Mutating a minibinder against quinol monooxygenase YgiN

The target is the quinol monooxygenase YgiN from Micrococcales.

Target sequence: MTVALYAEFTATPGNLERVRTLIDEFAGVVRAEPGNIRFDAHSVEAHPASIFVYELYRDPAAFEAHLAAPAGAVFNRALTDLVEGGGSTLTMLAPVSISL

Starting binder sequence: MLSKKEILKNKLLDIYNSIPEGTDKMNQTFEVPEDLADLDELKENLKEIMKELKEEKKIEVFYTLLPKGDKVYILVAFEAI

Here is the predicted structure of the unmutated complex.
């Protein structure tokens, strides 16, 4: 069974471009994971500093491997000084109508 | 009586201090006690704790919040400065 979620975080004033670069680089690492199906980062149009990342993994083991990977901790360390609250939040999703 | 912030801070320190020497201190998972698990309050408390641990103990803390079912987890990493 696939695992779907979204991540969200908000760049503090003056840090949006650094956050955009950071998430783009991290996305490349995540997309190389064998179990990652999707890692799509967006900004909220009405609030461009707010980033929303849709993530999809092949199965629960793939998601656990993603959480255990060192790259995620490196990314979180880099976010600390750039985002409100100093960290991100993941929200798990259940399918309602999906096309994959 | 300890505040919710001080209780959470002590729990994070217990995790940090319990990690065996030579073990990777990255990607530790902590289940947040129900009475501390309000997400907005948790983020405010963690921000203060991160500042205090850096100043008082020279420990940096990095986190991601993971609400999962009826529980809240913190994916946490530590770095000594």
């Amino acid at each position: 069974m696939t695992v779907a979620l979204y991540a969200e975080f908000t760049a503090t004033p003056g840090n949006l471009e650094r956050v955009r670069t950071l998430i783009d680089e991290f996305a490349g690492v995540v997309r190389a994971e064998p179990g990652n199906i999707r890692f799509d980062a967006h900004s909220v149009e009405a609030h461009p500093a707010s980033i929303f990342v849709y993530e999809l993994y092949r199965d629960p083991a793939a998601f656990e491997a993603h959480l255990a990977a060192p790259a995620g901790a490196v990314f979180n360390r880099a976010l600390t000084d750039l985002v409100e609250g100093g960290g991100s939040t993941l929200t798990m999703l259940a399918p309602v109508s999906i096309s994959l | 009586m300890l505040s919710k912030k001080e209780i959470l801070k002590n729990k994070l320190l217990d995790i940090y201090n319990s990690i065996p020497e030579g073990t990777d201190k990255m990607n530790q998972t902590f289940e947040v006690p129900e009475d501390l698990a309000d997400l907005d309050e948790l983020k405010e408390n963690l921000k203060e704790i991160m500042k205090e641990l850096k100043e008082e103990k020279k420990i940096e803390v990095f986190y991601t919040l993971l609400p999962k079912g009826d529980k809240v987890y913190i994916l946490v990493a530590f770095e000594a400065i």

All structures and outcomes described here are computed predictions, and none has been measured.

The first variant changes binder Met50 to Gly and Tyr63 to Met. Met50, in helix 2, rests against target Thr80, while Tyr63, in strand 2, lies over target Gly85, Gly86 and Gly87 and hydrogen-bonds to the Gly85 backbone. The predicted change in binding is a large decrease, so the starting design remains the parent sequence, on which further mutations are made. The binder can no longer be placed reliably. Both mutations probably remove useful contacts, and glycine may also weaken the helix, but their effects cannot be separated.

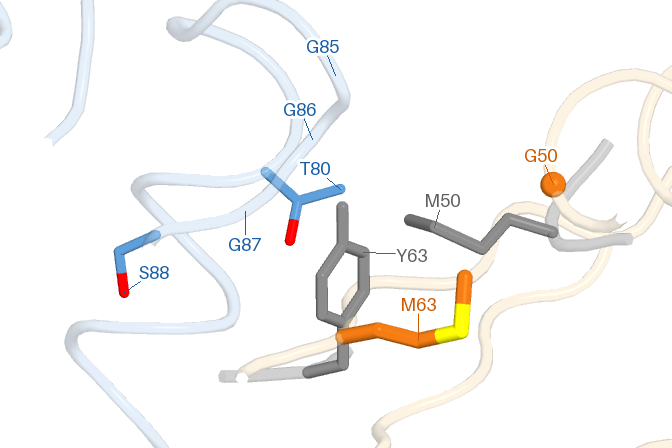
Binder Met50 to Gly and Tyr63 to Met, with old side chains gray, new ones orange, and target Thr80 and Gly85 to Ser88 blue. Only one of the repeated predictions is pictured each time, with dashes for its possible hydrogen bonds; the text follows the consensus of the predictions, so the two can differ.

The next variant combines binder Lys43 to Tyr, in helix 2, with Glu79 to Asp, in strand 3. The lysine hydrogen-bonds to target Thr89, and the glutamate forms a salt bridge with target Arg77. According to the model, the pair probably impairs recognition of the target. No dependable binding geometry emerges. Aspartate may be too short for the salt bridge, or tyrosine too bulky for its site.

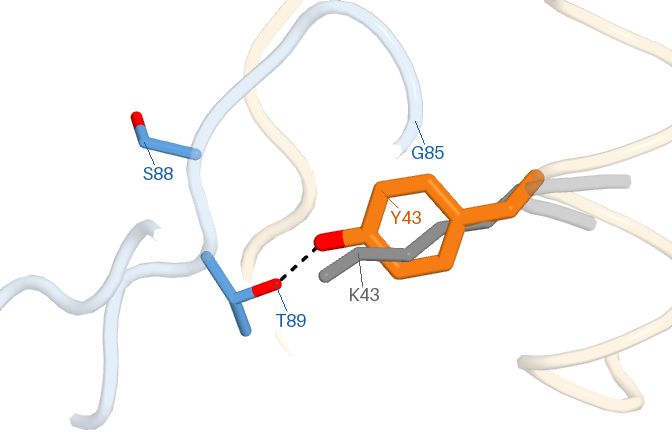
Binder Lys43 to Tyr, with target Gly85, Ser88 and Thr89.

Binder Thr64, in strand 2, hydrogen-bonds to target Asn76 and Ser88 and touches target Leu90. Compared with the parent sequence, Thr64 to Asn is predicted to preserve affinity, and it is not retained. Asparagine keeps all these contacts, suggesting that another small polar side chain can serve here.

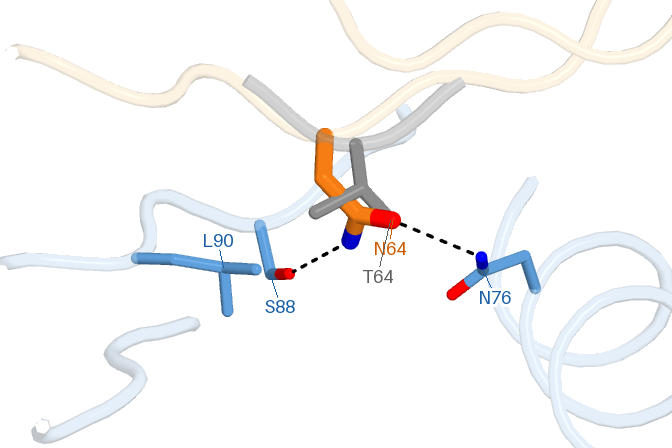
Binder Thr64 to Asn, with target Asn76, Ser88 and Leu90.

Binder Asp14 to Ala alters a helix 1 residue with no persistent target contact. The modelled effect on binding is probably negligible, and Asp14 stays. Alanine makes no lasting contact either, so the charge here seems to matter little.

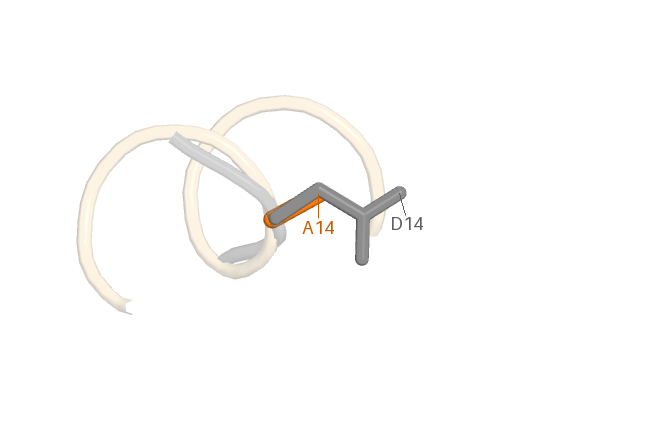
Binder Asp14 to Ala, with no target residue near enough to show.

Binder Asn27 to Tyr replaces a strand 1 residue that only grazes target Leu67, Ala68, Ala69 and Ala73. Applied to the parent sequence, it is computed to be neutral for binding and is set aside. Tyrosine lies against target Gly72 and Ala73 and hydrogen-bonds to the Gly72 backbone and to Asn76. Among other shifts, however, binder Thr64 loses its own bond to target Asn76, so gains and losses may cancel.

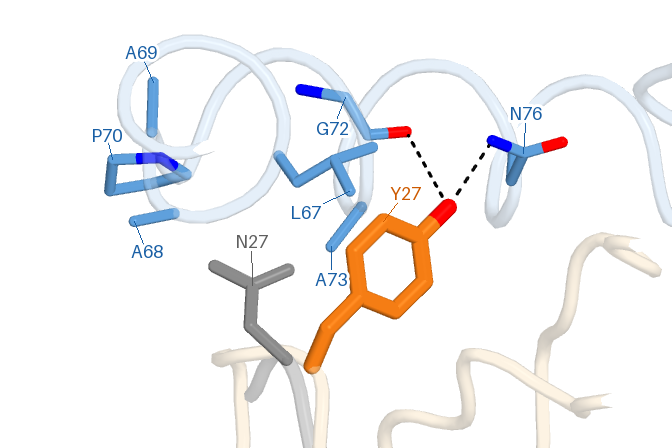
Binder Asn27 to Tyr, with target residues including Leu67, Gly72, Ala73 and Asn76.

Binder Tyr63 to Gln replaces the ring that covers the target's Gly85 to Gly87 loop and bonds to its backbone. The mutant shows diminished predicted binding and is dropped. The model finds no reliable arrangement of the complex. Glycines leave the backbone exposed, which plausibly suits a flat aromatic ring better than a flexible glutamine or the methionine tried earlier.

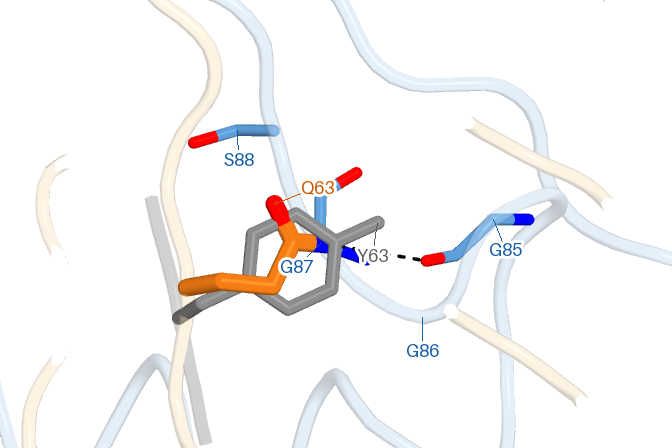
Binder Tyr63 to Gln, with target Gly85, Gly86, Gly87 and Ser88.

Binder Leu65, in strand 2, pairs its backbone with those of target Ser88 and Leu90 and leans on target Thr89. For Leu65 to His, the computed change in binding is a decrease, and leucine stays. The binder's placement becomes uncertain. Histidine has the same backbone groups, so the likely cause is the shape or polarity of its ring.

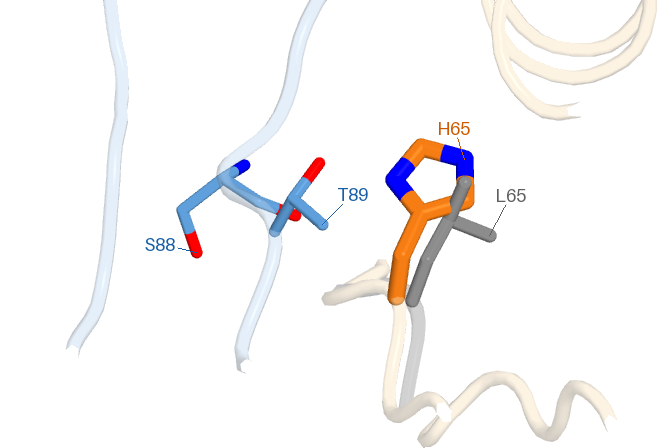
Binder Leu65 to His, with target Ser88 and Thr89.

Binder Phe62 to Met changes a strand 2 residue that sits against Asn76, Arg77 and Thr80 on a target helix. The model indicates that this probably enhances recognition, and the variant becomes the parent sequence. Methionine touches the same residues, and binder Glu60 now meets target Arg77. A flexible nonpolar chain may settle more easily against the helix in this background.

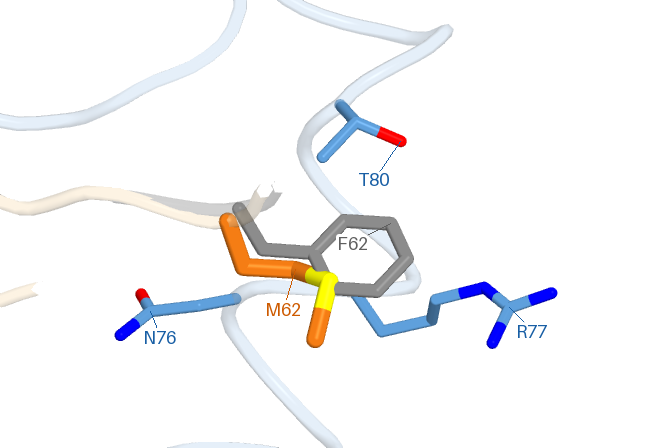
Binder Phe62 to Met, with target Asn76, Arg77 and Thr80.

Further along strand 2, binder Pro67 touches target Thr89. Relative to the parent sequence, Pro67 to Val is predicted to enhance affinity greatly, and it is carried forward. Valine forms backbone hydrogen bonds with target Leu90 and Met92 and rests against target Thr91. Proline lacks the amide hydrogen needed to donate such a bond, whereas valine supplies it and favors an extended conformation. The gain probably comes from lengthening the pairing between the binder and target strands.

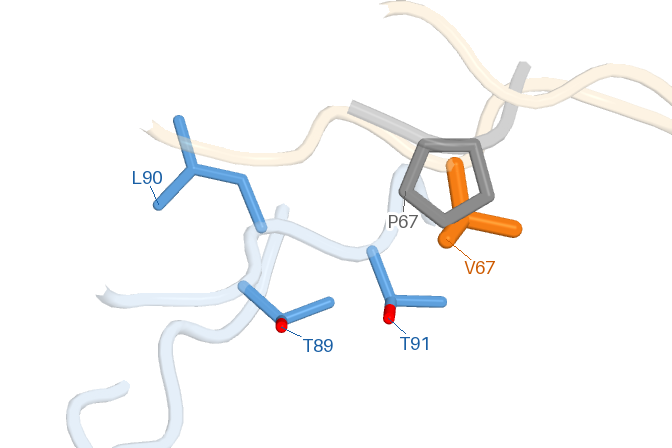
Binder Pro67 to Val, with target Thr89, Leu90 and Thr91.

Binder Glu44 to Lys reverses a charge in helix 2, at a position without stable target contact. The predicted result for binding is a probable tie, and the parent sequence stands. Lysine does not engage the target either. A salt bridge between binder Glu60 and target Arg77 disappears, apparently at little cost.

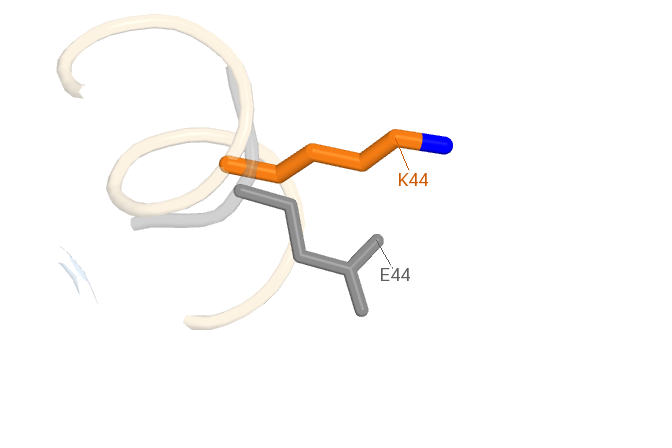
Binder Glu44 to Lys, with no target residue close enough to draw.

Binder Ala77 to Gly removes a methyl group from a strand 3 residue that has no regular contact with the target. In the parent sequence, this mutation is modelled as binding-neutral and is not kept. Glycine likewise finds no partner. Binder Met62 gains contact with target Thr80 and binder Thr64 bonds to target Ser88, while the binder's Glu60 salt bridge is lost.

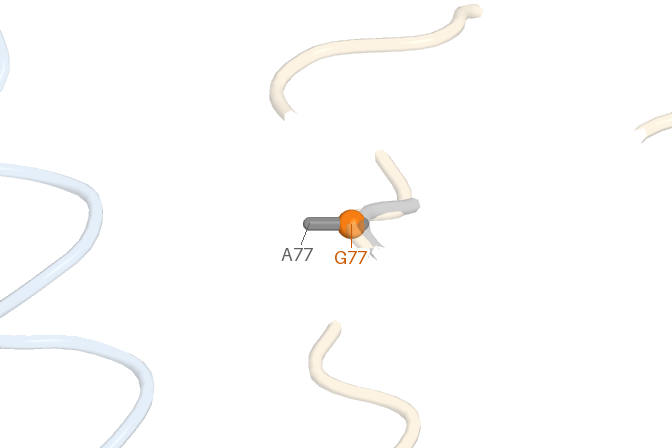
Binder Ala77 to Gly, with no target residue in range.

The next variant changes binder Ala37 to Lys and Met62 to Phe. Ala37 lies in a loop without sustained target contact, and Met62 now touches target Arg77. Predicted binding is preserved in this mutant, which is not adopted. Lys37 stays out of the interface, while Phe62 reaches target Asn76 as well as Arg77. Methionine's earlier advantage is not evident, although the second mutation complicates the comparison.

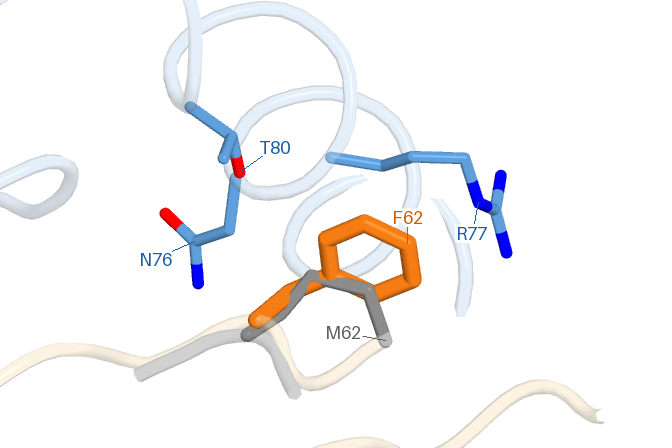
Binder Met62 to Phe, with target Asn76, Arg77 and Thr80.

Binder Met62 to Phe is then paired with Leu53 to Ile. Met62 contacts target Arg77, whereas Leu53, in helix 2, has no consistent target partner. The computed change in binding is an increase, and both mutations enter the parent sequence. Phe62 spreads over target Ala73, Asn76 and Arg77, Ile53 remains outside the interface, and some contacts lapse, including that of binder Met50 with target Thr80. Isoleucine might adjust the binder's internal packing to suit the ring, but neither mutation is tested alone here, so the credit belongs to the pair.

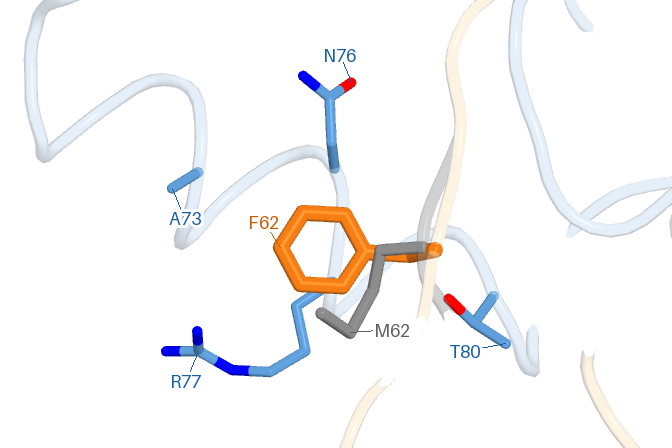
Binder Met62 to Phe, with target Ala73, Asn76, Arg77 and Thr80.

Binder Leu75 to Phe enlarges a strand 3 side chain that nestles against target Leu67. In the model, this probably impairs recognition, and leucine is retained. Phenylalanine only brushes target Leu67, which suggests that this contact depends on shape as well as hydrophobicity.

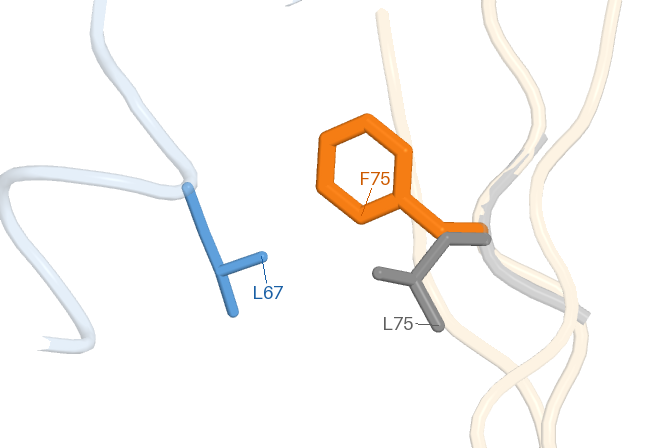
Binder Leu75 to Phe, with target Leu67.

Binder Lys43 now lies against target Gly85 and hydrogen-bonds to the backbone of target Gly87. Compared with the parent sequence, Lys43 to Gln is expected to preserve affinity, and it is not carried forward. Glutamine gives up the Gly85 contact but keeps the bond, so a long hydrogen-bond donor seems sufficient even without a charge.

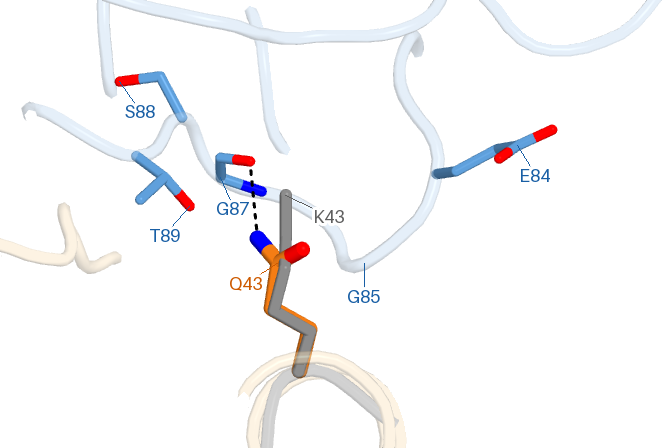
Binder Lys43 to Gln, with target Glu84, Gly85, Gly87, Ser88 and Thr89.

Binder Leu65 to Tyr revisits the residue that pairs with target Ser88 and Leu90 and touches Thr89. The prediction is a probable large impairment of binding, and the variant is discarded. Tyrosine keeps those contacts, bonds to the backbone of target Gly85 and reaches target Gly87, but binder Tyr63 loses Gly87 and binder Glu60 loses target Arg77. The new ring may crowd its neighbor at the glycine loop. Together with the histidine result, this suggests that rings fit poorly here, even when they add contacts.

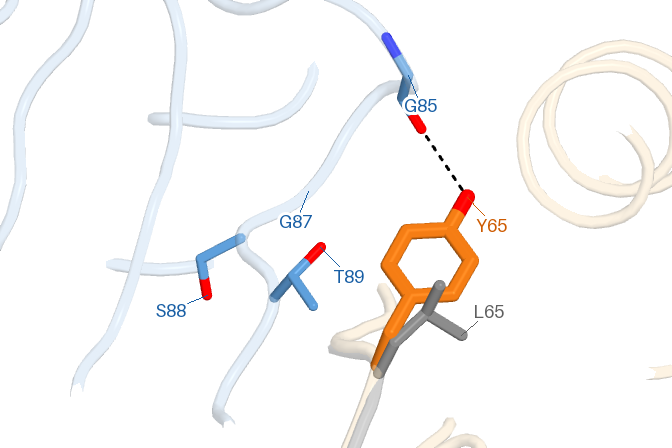
Binder Leu65 to Tyr, with target Gly85, Gly87, Ser88 and Thr89.

Another variant combines binder Glu44 to Lys with Val67 to Pro. Glu44 has no lasting target contact, while Val67 pairs with the backbone of target Leu90 and Met92 and touches Thr91. Applied to the parent sequence, the combination is predicted to disfavor binding strongly and is rejected. Lys44 remains unengaged, and proline touches target Thr89 and Leu90 without the backbone bonds. Since Glu44 to Lys alone was neutral in an earlier parent sequence, the shortened strand pairing is the likely cause.

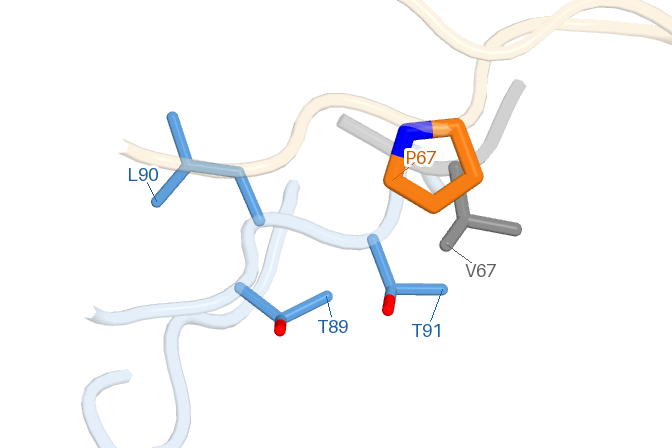
Binder Val67 to Pro, with target Thr89, Leu90 and Thr91.

Binder Leu75 to Glu changes the residue that rests on target Leu67. The mutant's predicted binding is greatly diminished, and the parent sequence is unchanged. Glutamate scarcely meets Leu67, and binder Phe62 loses target Ala73 and Asn76. A carboxylate is costly to shield from water beside a nonpolar side chain, which may unsettle the surrounding interface.

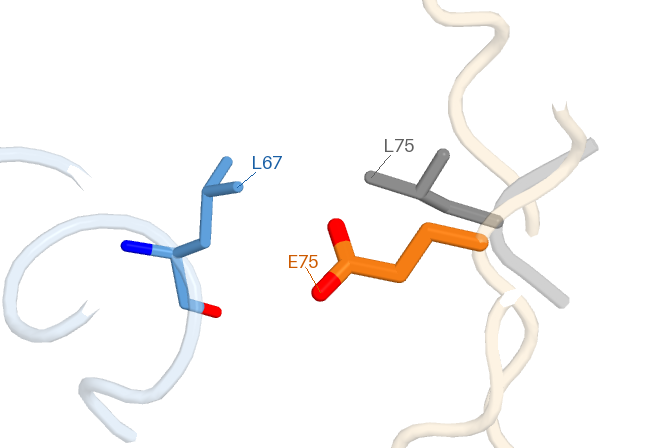
Binder Leu75 to Glu, with target Leu67.

The best design overall carries Leu53 to Ile and Pro67 to Val, with binder position 62 restored to phenylalanine. It is predicted to bind far better than the starting design, and its interface is modelled with confidence.

Final binder sequence: MLSKKEILKNKLLDIYNSIPEGTDKMNQTFEVPEDLADLDELKENLKEIMKEIKEEKKIEVFYTLLVKGDKVYILVAFEAI

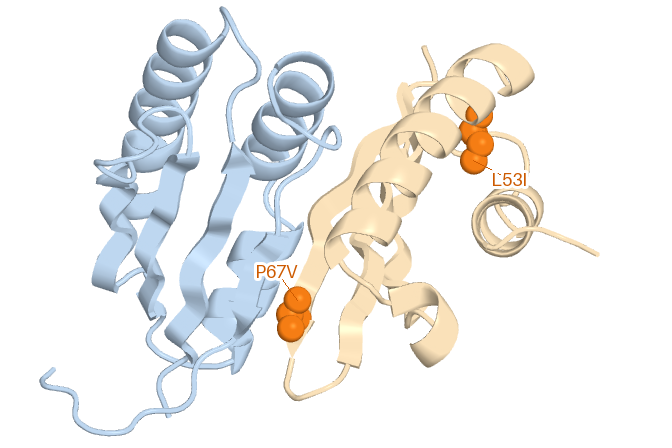
The final complex, with the target pale blue, the binder pale orange, and the side chains changed from the start, binder Ile53 and Val67, as orange spheres.

The predictions favor, above all, a binder strand that pairs with the target backbone from Ser88 to Met92. Binder positions 65 and 67 supply these bonds, with leucine preferred at 65 and valine, which offers an amide hydrogen, at 67. Binder Leu66 and Lys68 add packing along the same target strand.

Around this pairing, the predictions favor tyrosine at binder position 63 over the target's glycine loop, a small polar residue at 64 near target Asn76, and leucine at 75 against target Leu67. Binder position 62 suits a large nonpolar side chain against the target helix, either methionine or, in the best design, phenylalanine accompanied by Ile53. Lysine or glutamine serves at binder position 43, and binder Glu79 keeps a salt bridge to target Arg77, although its value is never isolated. The binder changes to avoid, by these predictions, are proline at 67, histidine or tyrosine at 65, loss of the ring at 63, and phenylalanine or glutamate at 75.